# Reshaping a minibinder against a transglycosylase SLT domain protein

The target, a transglycosylase SLT domain-containing protein from Hyphomicrobiales, possibly a single domain of it: MFKRTLLSLSMAAVILFAAQHEADAGKNIIIKQKVIEVERIIFDTAIRYGIDPKAFHRMAWIESRLNPNAFHPKSKACGLFQFIPSTARHYGLVDCFDPRLNAEAAAQLWLDNVKGLTRRLGRAPSAGELYLAHQQGIGGAAALLANPNKQAISILGRKPVVMNGGLRDMTAAQFADLWISKFKDL

The starting design, a 64-residue minibinder: MKELTDEQMKQVVKAYREFVKAWGTPLTPERAKFLIRQIAPDMDDLDEEELEVALERLMKEIAK

Predicted complex (target, then binder):
Amino acid sequence: MFKRTLLSLSMAAVILFAAQHEADAGKNIIIKQKVIEVERIIFDTAIRYGIDPKAFHRMAWIESRLNPNAFHPKSKACGLFQFIPSTARHYGLVDCFDPRLNAEAAAQLWLDNVKGLTRRLGRAPSAGELYLAHQQGIGGAAALLANPNKQAISILGRKPVVMNGGLRDMTAAQFADLWISKFKDL
Amino acid sequence: MKELTDEQMKQVVKAYREFVKAWGTPLTPERAKFLIRQIAPDMDDLDEEELEVALERLMKEIAK
């Protein structure tokens, strides 16, 4: 009785472990295939729009960890590049969870920031500076970059700095680096 | 069978309603399942049957 009972529990445990292992392996393959497809969409979109594919990929990673189904309930940000509804309407993004449509809208937004920030700076902006403009607006980004040693609060006001993770005594360069540094190895 | 706690379900219901309010459309069933997994990350291992049960509960809750 003990031998049969222990053997039955052992066989059941082995069967459950093997089934869980097989399900985990199958899930990992499917997850990997979906990540590869999303990365192909990001790369192809960047190439079509003349955007650095590494920078565009980095932005998608920062925004959603490459998850086209991501939704942030508080900000309402949705999809691969985490569009909010007002920005989505501006770029005609009709389905925020569609990774192709989301990436197309993000490429258009990226190029608008390139155009606007280039005009303000008089030079080509870096990917980090474009992300700064994405976060702070083109005008705010340009003002921070033009005045690196001034206090960020004197440029943007206290609320935009403190509510976005800045300290009251940060210089413009220090505050801008919260965003720019995310692209430092490109 | 794994089940969402009442607190987890409240969080998923809130997120669903915030999406509908902000984006003007309901989630498809598949996208609602992704929302469940995102909001309740310890439910990431839900099998298909468990996820369908969670989805049915979500639909009942949002209908209230």

All structures and outcomes here come from computed predictions, not from measurements of affinity.

The site on the target consists mostly of loops. From the binder's first helix, Phe19 rests against target Phe71, Cys96 and Phe97, Trp23 lies in a neighboring, largely nonpolar patch, and Glu18 pairs with target Lys76. Binder Leu27, in the following loop, also meets target Phe97. The second helix runs past target Asp95, Asn69 and Phe71.

Each mutant is built on the best design so far, called the working design, and compared with it.

## 1. E18N+L35F

Binder Glu18 lies against target Lys76 and forms a salt bridge with it, while binder Leu35 only grazes target Phe71. The E18N+L35F mutant is predicted to lose affinity, so the starting design stays.

Asn18 hardly reaches Lys76. Phe35 settles against Phe71, and binder Gln38 picks up contact with target Ala70, yet these gains are not enough. Asparagine may be the problem, since it gives up the contact and is a poor helix former, but the two swaps cannot be judged separately here.

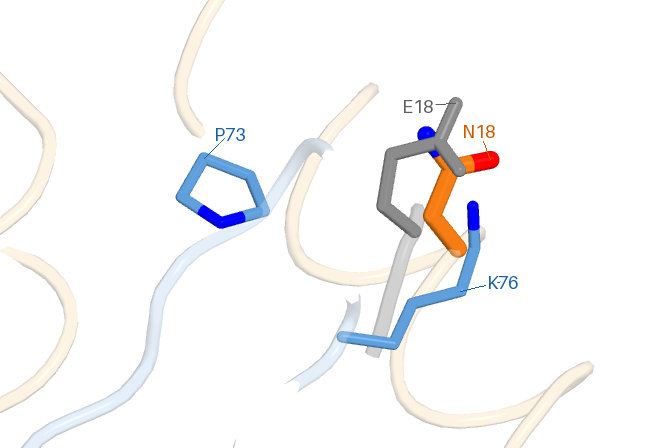
E18N near target Pro73 and Lys76, with the old side chain in gray, the new one in orange and target residues in blue. These views use one predicted model apiece and draw its polar contacts as dashes; only those that persist from model to model count as bonds in the text.

## 2. A15Y+W23F+Q38I

Binder Ala15 touches target Pro73, and binder Gln38 hydrogen-bonds to the backbone of target Phe71. Binder Trp23 hydrogen-bonds to the backbone of target Lys76 and nestles among Cys78, Phe83, Ile84, Pro85, Ala88 and Cys96. Carrying A15Y+W23F+Q38I, the modelled complex appears far less stable than the working design's.

The mutant has no reliable placement on the target. Neither phenylalanine nor isoleucine can hydrogen-bond through its side chain, and tyrosine may be too large for the space beside Pro73. Any of these could contribute.

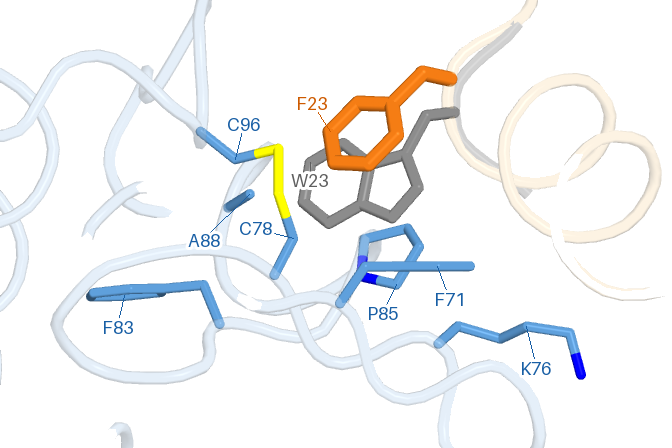
W23F, laid onto the working design's pose, with target Lys76, Cys78, Phe83, Pro85 and Cys96.

## 3. E18R+L35S

These swaps replace binder Glu18, the partner of target Lys76, and binder Leu35, at the edge of target Phe71. Their predicted effect on binding is strongly detrimental.

No dependable pose emerges. Arginine would put a positive charge next to a lysine, while serine would remove nonpolar bulk beside an aromatic ring, so both are plausible liabilities.

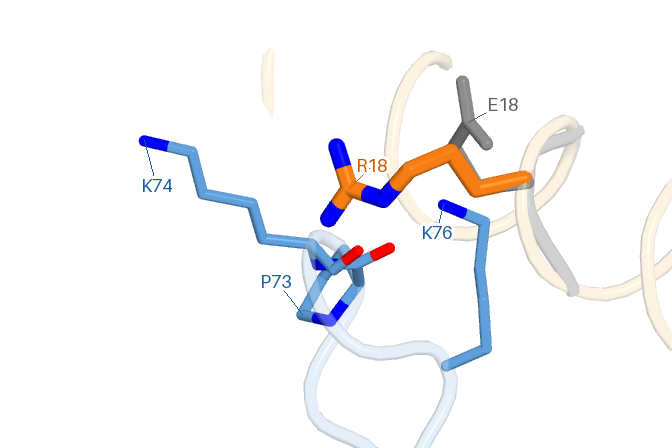
E18R, superimposed on the working design's pose, near target Pro73, Lys74 and Lys76.

## 4. W23M+Q38F

Binder Trp23 fills the patch around target Phe83 and bonds to the Lys76 backbone, and binder Gln38 bonds to the backbone of target Phe71. The binder with W23M+Q38F is expected to underperform the working design by a wide margin.

Its position on the target is uncertain. Methionine is nonpolar but lacks tryptophan's broad, rigid ring and its NH donor. Phe38 gives up a hydrogen bond as well, so the loss cannot be assigned to either swap.

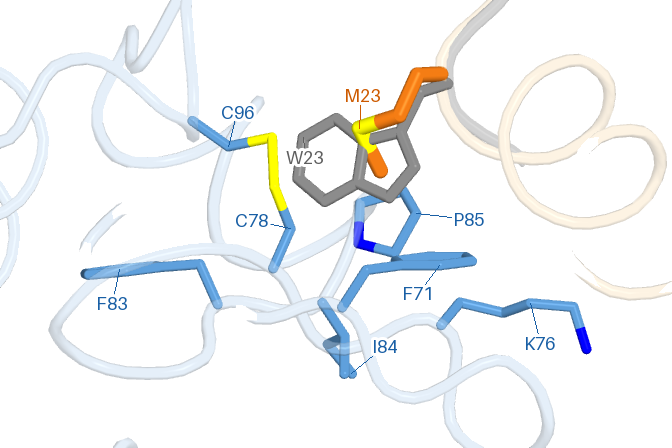
W23M, laid onto the working design's pose, with target Lys76, Cys78, Phe83, Ile84 and Pro85.

## 5. E18A

This single swap removes the acidic side chain through which binder Glu18 pairs with target Lys76. The E18A mutant is predicted to gain affinity, and it becomes the working design.

Ala18 still rests against Lys76, without the salt bridge. An exposed ion pair often yields little, because both charges are already well solvated by water. Alanine may do better by keeping a compact contact and favoring the helix, where the earlier asparagine offered neither.

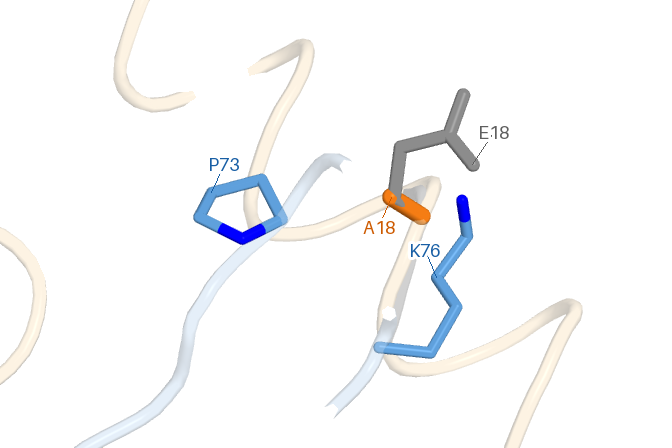
E18A beside target Pro73 and Lys76.

## 6. A15R+A22E+I39F

Binder Ala15 and Ala22 sit against target Pro73 and Lys76 respectively, and binder Ile39 just brushes Pro73. With A15R+A22E+I39F, the computed complex appears much less stable than the working design's.

The prediction finds no convincing arrangement. All three replacements are larger, so crowding along this target loop is a reasonable guess. Any attraction between Glu22 and Lys76 fails to rescue the combination.

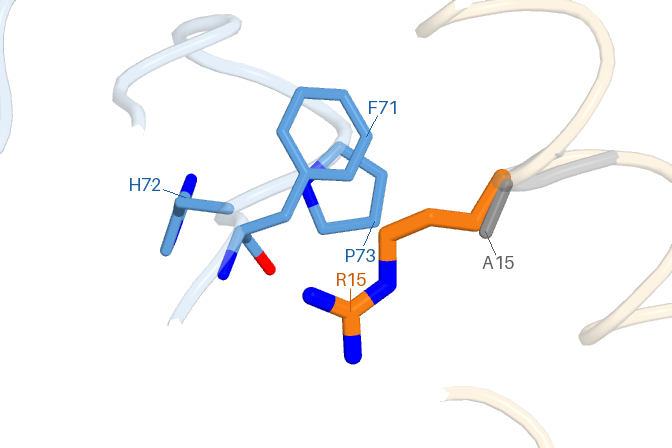
A15R, overlaid on the working design's pose, near target Phe71, His72 and Pro73.

## 7. Q38F

Binder Gln38, which hydrogen-bonds to the backbone of target Phe71, now changes on its own. The predicted effect of Q38F on binding is highly unfavorable.

The mutant cannot be placed with confidence, and this time one swap is responsible. With Phe34, Leu35 and Ile39 as its binder neighbors, the new ring apparently finds no fit that repays the lost hydrogen bond.

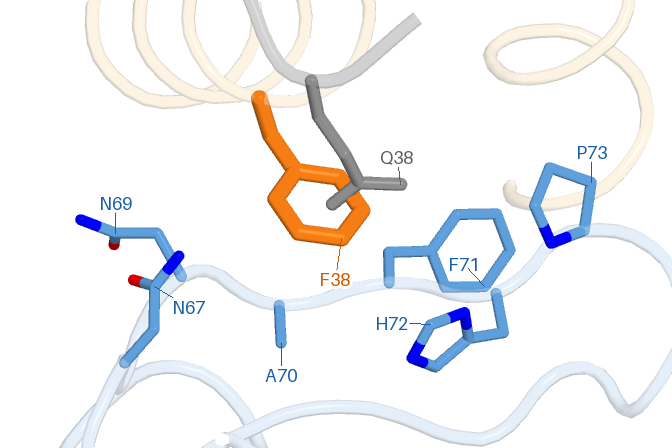
Q38F with target Asn67, Asn69, Ala70 and Phe71.

## 8. F34N+I39M

Binder Phe34 leans on target Asn69, and binder Ile39 makes only glancing contact with target Pro73. The binder with F34N+I39M is predicted to outbind the working design, and both swaps are carried forward alongside E18A.

Asn34 keeps the contact with Asn69, Met39 lies firmly against Pro73, and binder Gln38 now rests on target Phe71 in addition to bonding with it. A small amide may suit the polar Asn69 better than a ring does, and unbranched methionine can probably reach where isoleucine cannot. The gain belongs to the pair.

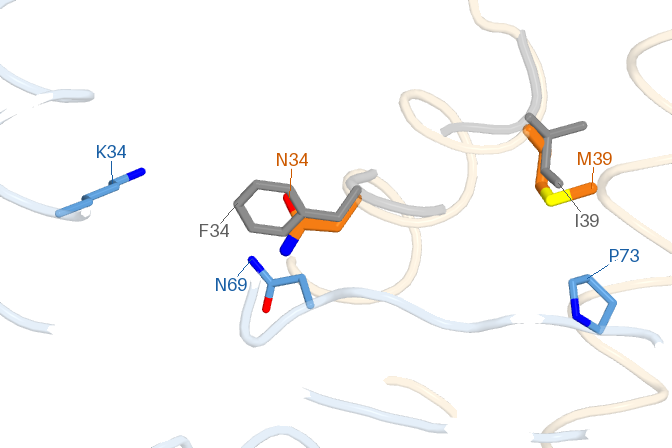
F34N+I39M with target Lys34, Asn69 and Pro73.

## 9. L35F+Q38F+E56K

Binder Leu35 skims target Phe71, while binder Gln38 both touches that residue and bonds to its backbone. Glu56, in the binder's third helix, has no lasting target contact. The L35F+Q38F+E56K mutant is expected to gain affinity and takes over as the working design.

Phe35 meets target Phe71 and Phe97. Phe38 loses the hydrogen bond but spreads across target Asn67, Asn69, Ala70 and Phe71. Lys56 stays clear of the target.

Both L35F and Q38F appeared earlier in losing mutants, so context matters. The two rings may support each other, or the smaller Asn34 may leave room for Phe38. These results cannot separate those explanations or show what Lys56 adds.

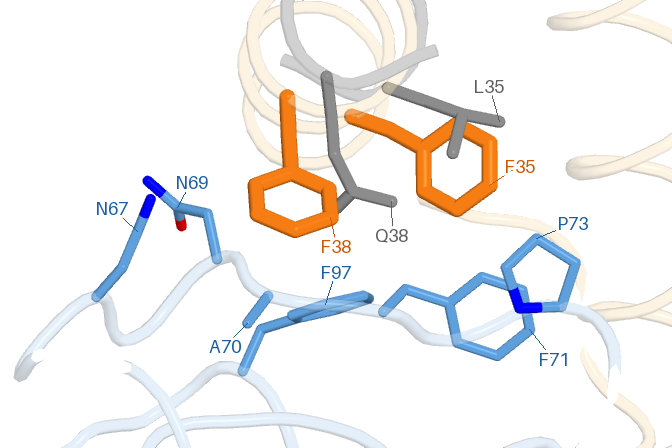
Q38F+L35F with target Asn67, Asn69, Ala70, Phe71 and Phe97.

## 10. F19L+R31H+F38Y

Binder Phe19 contacts target Phe71, Cys96 and Phe97. Binder Arg31 forms a salt bridge with target Asp95 and lies along Phe97, and binder Phe38 covers the loop from Asn67 to Phe71. Carrying F19L+R31H+F38Y, the predicted complex appears far less stable than the working design's.

No trustworthy pose remains. The swaps look conservative, but leucine removes an aromatic face, histidine is shorter than arginine and mostly uncharged, and tyrosine adds a hydroxyl that needs room and a partner. Their separate costs are unknown.

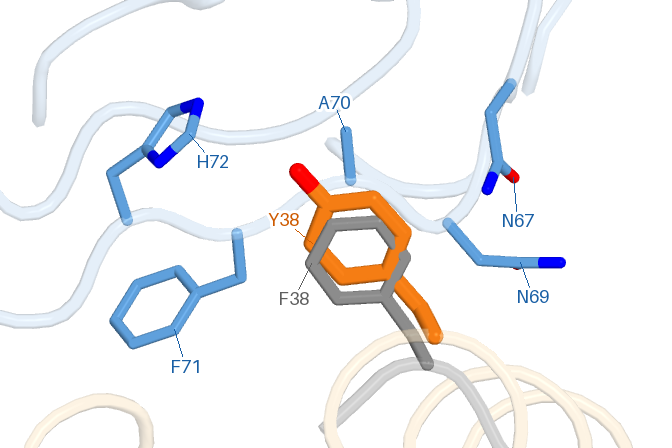
F38Y beside target Asn67, Asn69, Ala70 and Phe71.

## 11. A18T+R31F+F38A

Binder Ala18 touches target Lys76, Arg31 engages target Asp95 and Phe97, and Phe38 lies over the target's Asn67 to Phe71 loop. The computed effect of A18T+R31F+F38A on binding is severely detrimental.

The binder has no well-defined position. Phe31 cannot form the salt bridge, Ala38 is presumably too short to cover the loop, and branched threonine is less comfortable in a helix than alanine.

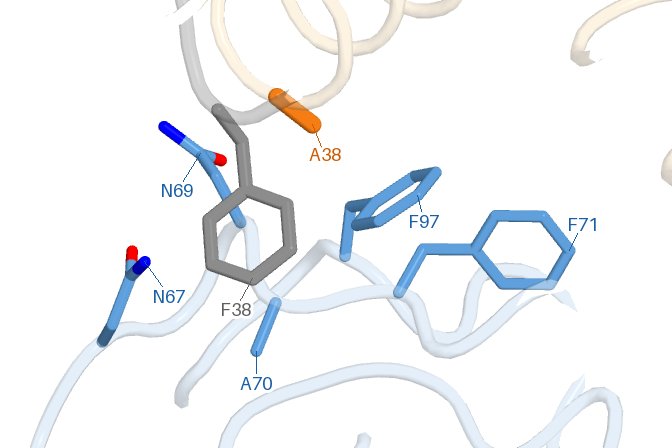
F38A with target Asn67, Asn69, Ala70, Phe71 and Phe97.

## 12. M43E

Met43 sits in a binder loop and makes no consistent contact with the target. The binder with M43E is predicted to roughly match the working design, which is kept unchanged.

Glu43 does not engage the target either. Lying outside the interface probably lets this position accept a charge with little consequence.

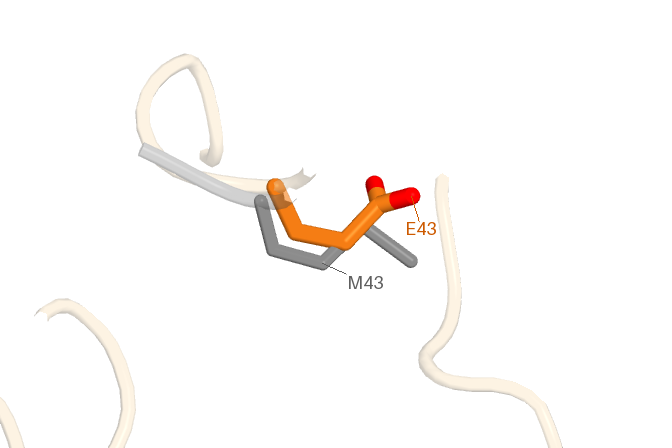
M43E, with no target residue close enough to be drawn.

## 13. A22L+R31K+F38E

Binder Ala22 rests against target Lys76, Arg31 reaches target Asp95 and Phe97, and Phe38 spans the target loop around Ala70. The A22L+R31K+F38E mutant is predicted to lose a great deal of affinity.

Leu22 still touches Lys76. Lys31 keeps the salt bridge to Asp95 but loses Phe97. Glu38 hydrogen-bonds to Asn67 and touches Asn69, while letting go of Ala70 and Phe71. The polar links appear unable to make up for lost packing against the target's aromatic rings, though the bulk of Leu22 could also contribute.

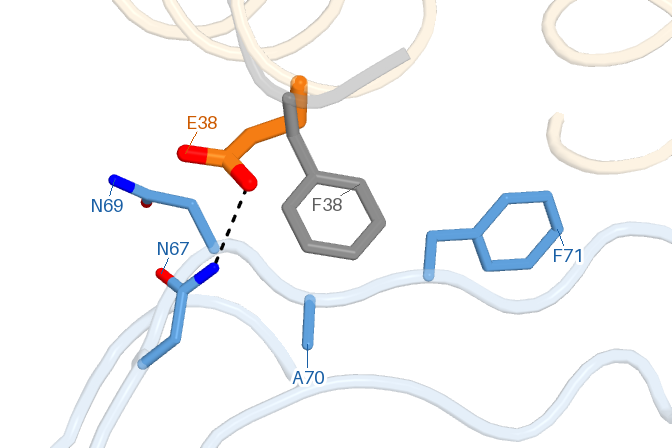
F38E with target Asn67, Asn69, Ala70 and Phe71.

## 14. A15T+R31Q+F35Y

Binder Ala15 meets target Pro73, Arg31 pairs with target Asp95 beside Phe97, and Phe35 lies against target Phe71 and Phe97. With A15T+R31Q+F35Y, the modelled complex appears much less stable than the working design's.

No clear binding mode is found. Glutamine removes the charge facing Asp95, and the other two swaps bring hydroxyl groups into nonpolar contacts.

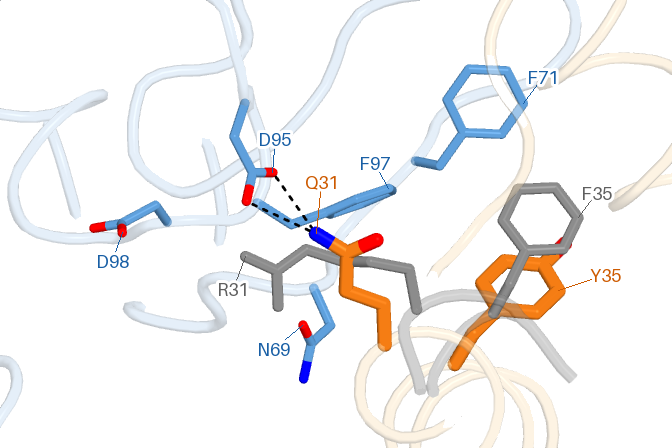
R31Q+F35Y with target Asn69, Phe71, Asp95, Phe97 and Asp98.

## 15. F35Y

Here the only change is a hydroxyl added to binder Phe35, the ring touching target Phe71 and Phe97. The predicted effect of F35Y on binding is sharply unfavorable.

The pose again becomes unreliable, so this swap could by itself account for the previous loss. The hydroxyl probably either clashes or is buried without a hydrogen-bond partner. A dislike of polar groups here would also fit the earlier mutant with Ser35.

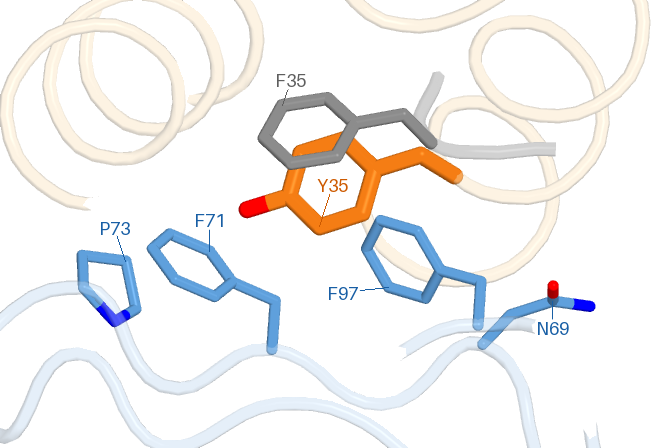
F35Y with target Asn69, Phe71, Pro73 and Phe97.

## 16. W23F+R31H

Binder Trp23 occupies the patch around target Phe83 and bonds to the Lys76 backbone, while binder Arg31 holds target Asp95 and Phe97. The binder with W23F+R31H is expected to fall far short of the working design.

It cannot be positioned reliably. Both replacements are aromatic, but each shrinks the side chain and probably removes a polar link, so a ring alone seems insufficient at one or both positions.

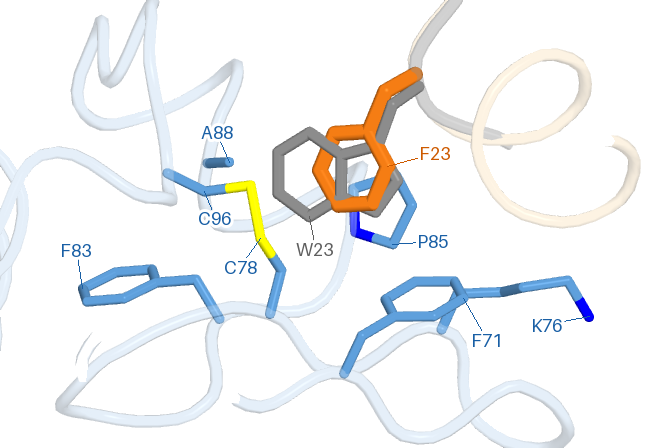
W23F with target Lys76, Cys78, Phe83, Pro85, Ala88 and Cys96.

## The final design

The best design overall is mutant 9, which carries E18A+F34N+L35F+Q38F+I39M+E56K. Its interface is modelled with confidence, and it is predicted to bind far better than the starting design.

Final sequence: MKELTDEQMKQVVKAYRAFVKAWGTPLTPERAKNFIRFMAPDMDDLDEEELEVALKRLMKEIAK

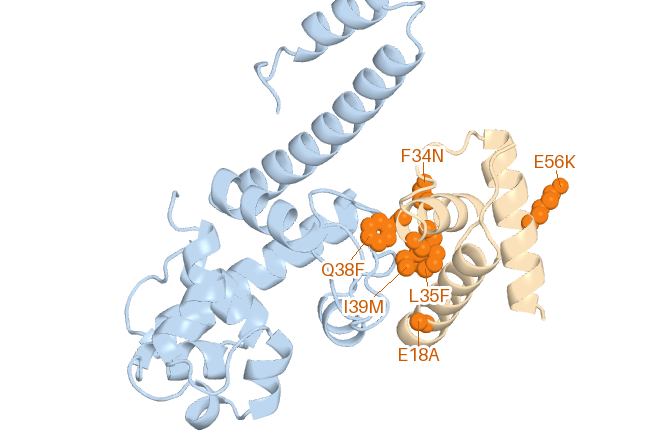
The whole final complex, with the target in pale blue, the binder in pale orange and the side chains that differ from the start as orange spheres.

## What this target wants from a binder

The predictions favor an aromatic cluster around target Phe71 and Phe97, built from binder Phe19, Phe35 and Phe38 and flanked by Leu27. Position 35 prefers phenylalanine to tyrosine. Phe38 is favored only in context: it loses when introduced alone, but is part of a gain alongside Asn34, Phe35, Met39 and Lys56.

They also favor keeping binder Trp23, which combines broad nonpolar contact with a bond to the target's Lys76 backbone, and Arg31, which reaches both target Asp95 and Phe97. Every mutant altering either residue is predicted to be far weaker, although neither is changed alone.

Along the target loop bearing Pro73 and Lys76, the favored design has alanines at binder positions 15, 18 and 22, with the clearest evidence at 18, where alanine beats a salt bridge. Asn34 facing target Asn69 and Met39 reaching Pro73 are favored as a pair. Binder positions 43 and 56 make no steady contact.

The predictions argue against a hydroxyl at position 35 and, less directly, against enlarging those alanines, shrinking Trp23 or trading aromatic packing for polar contacts.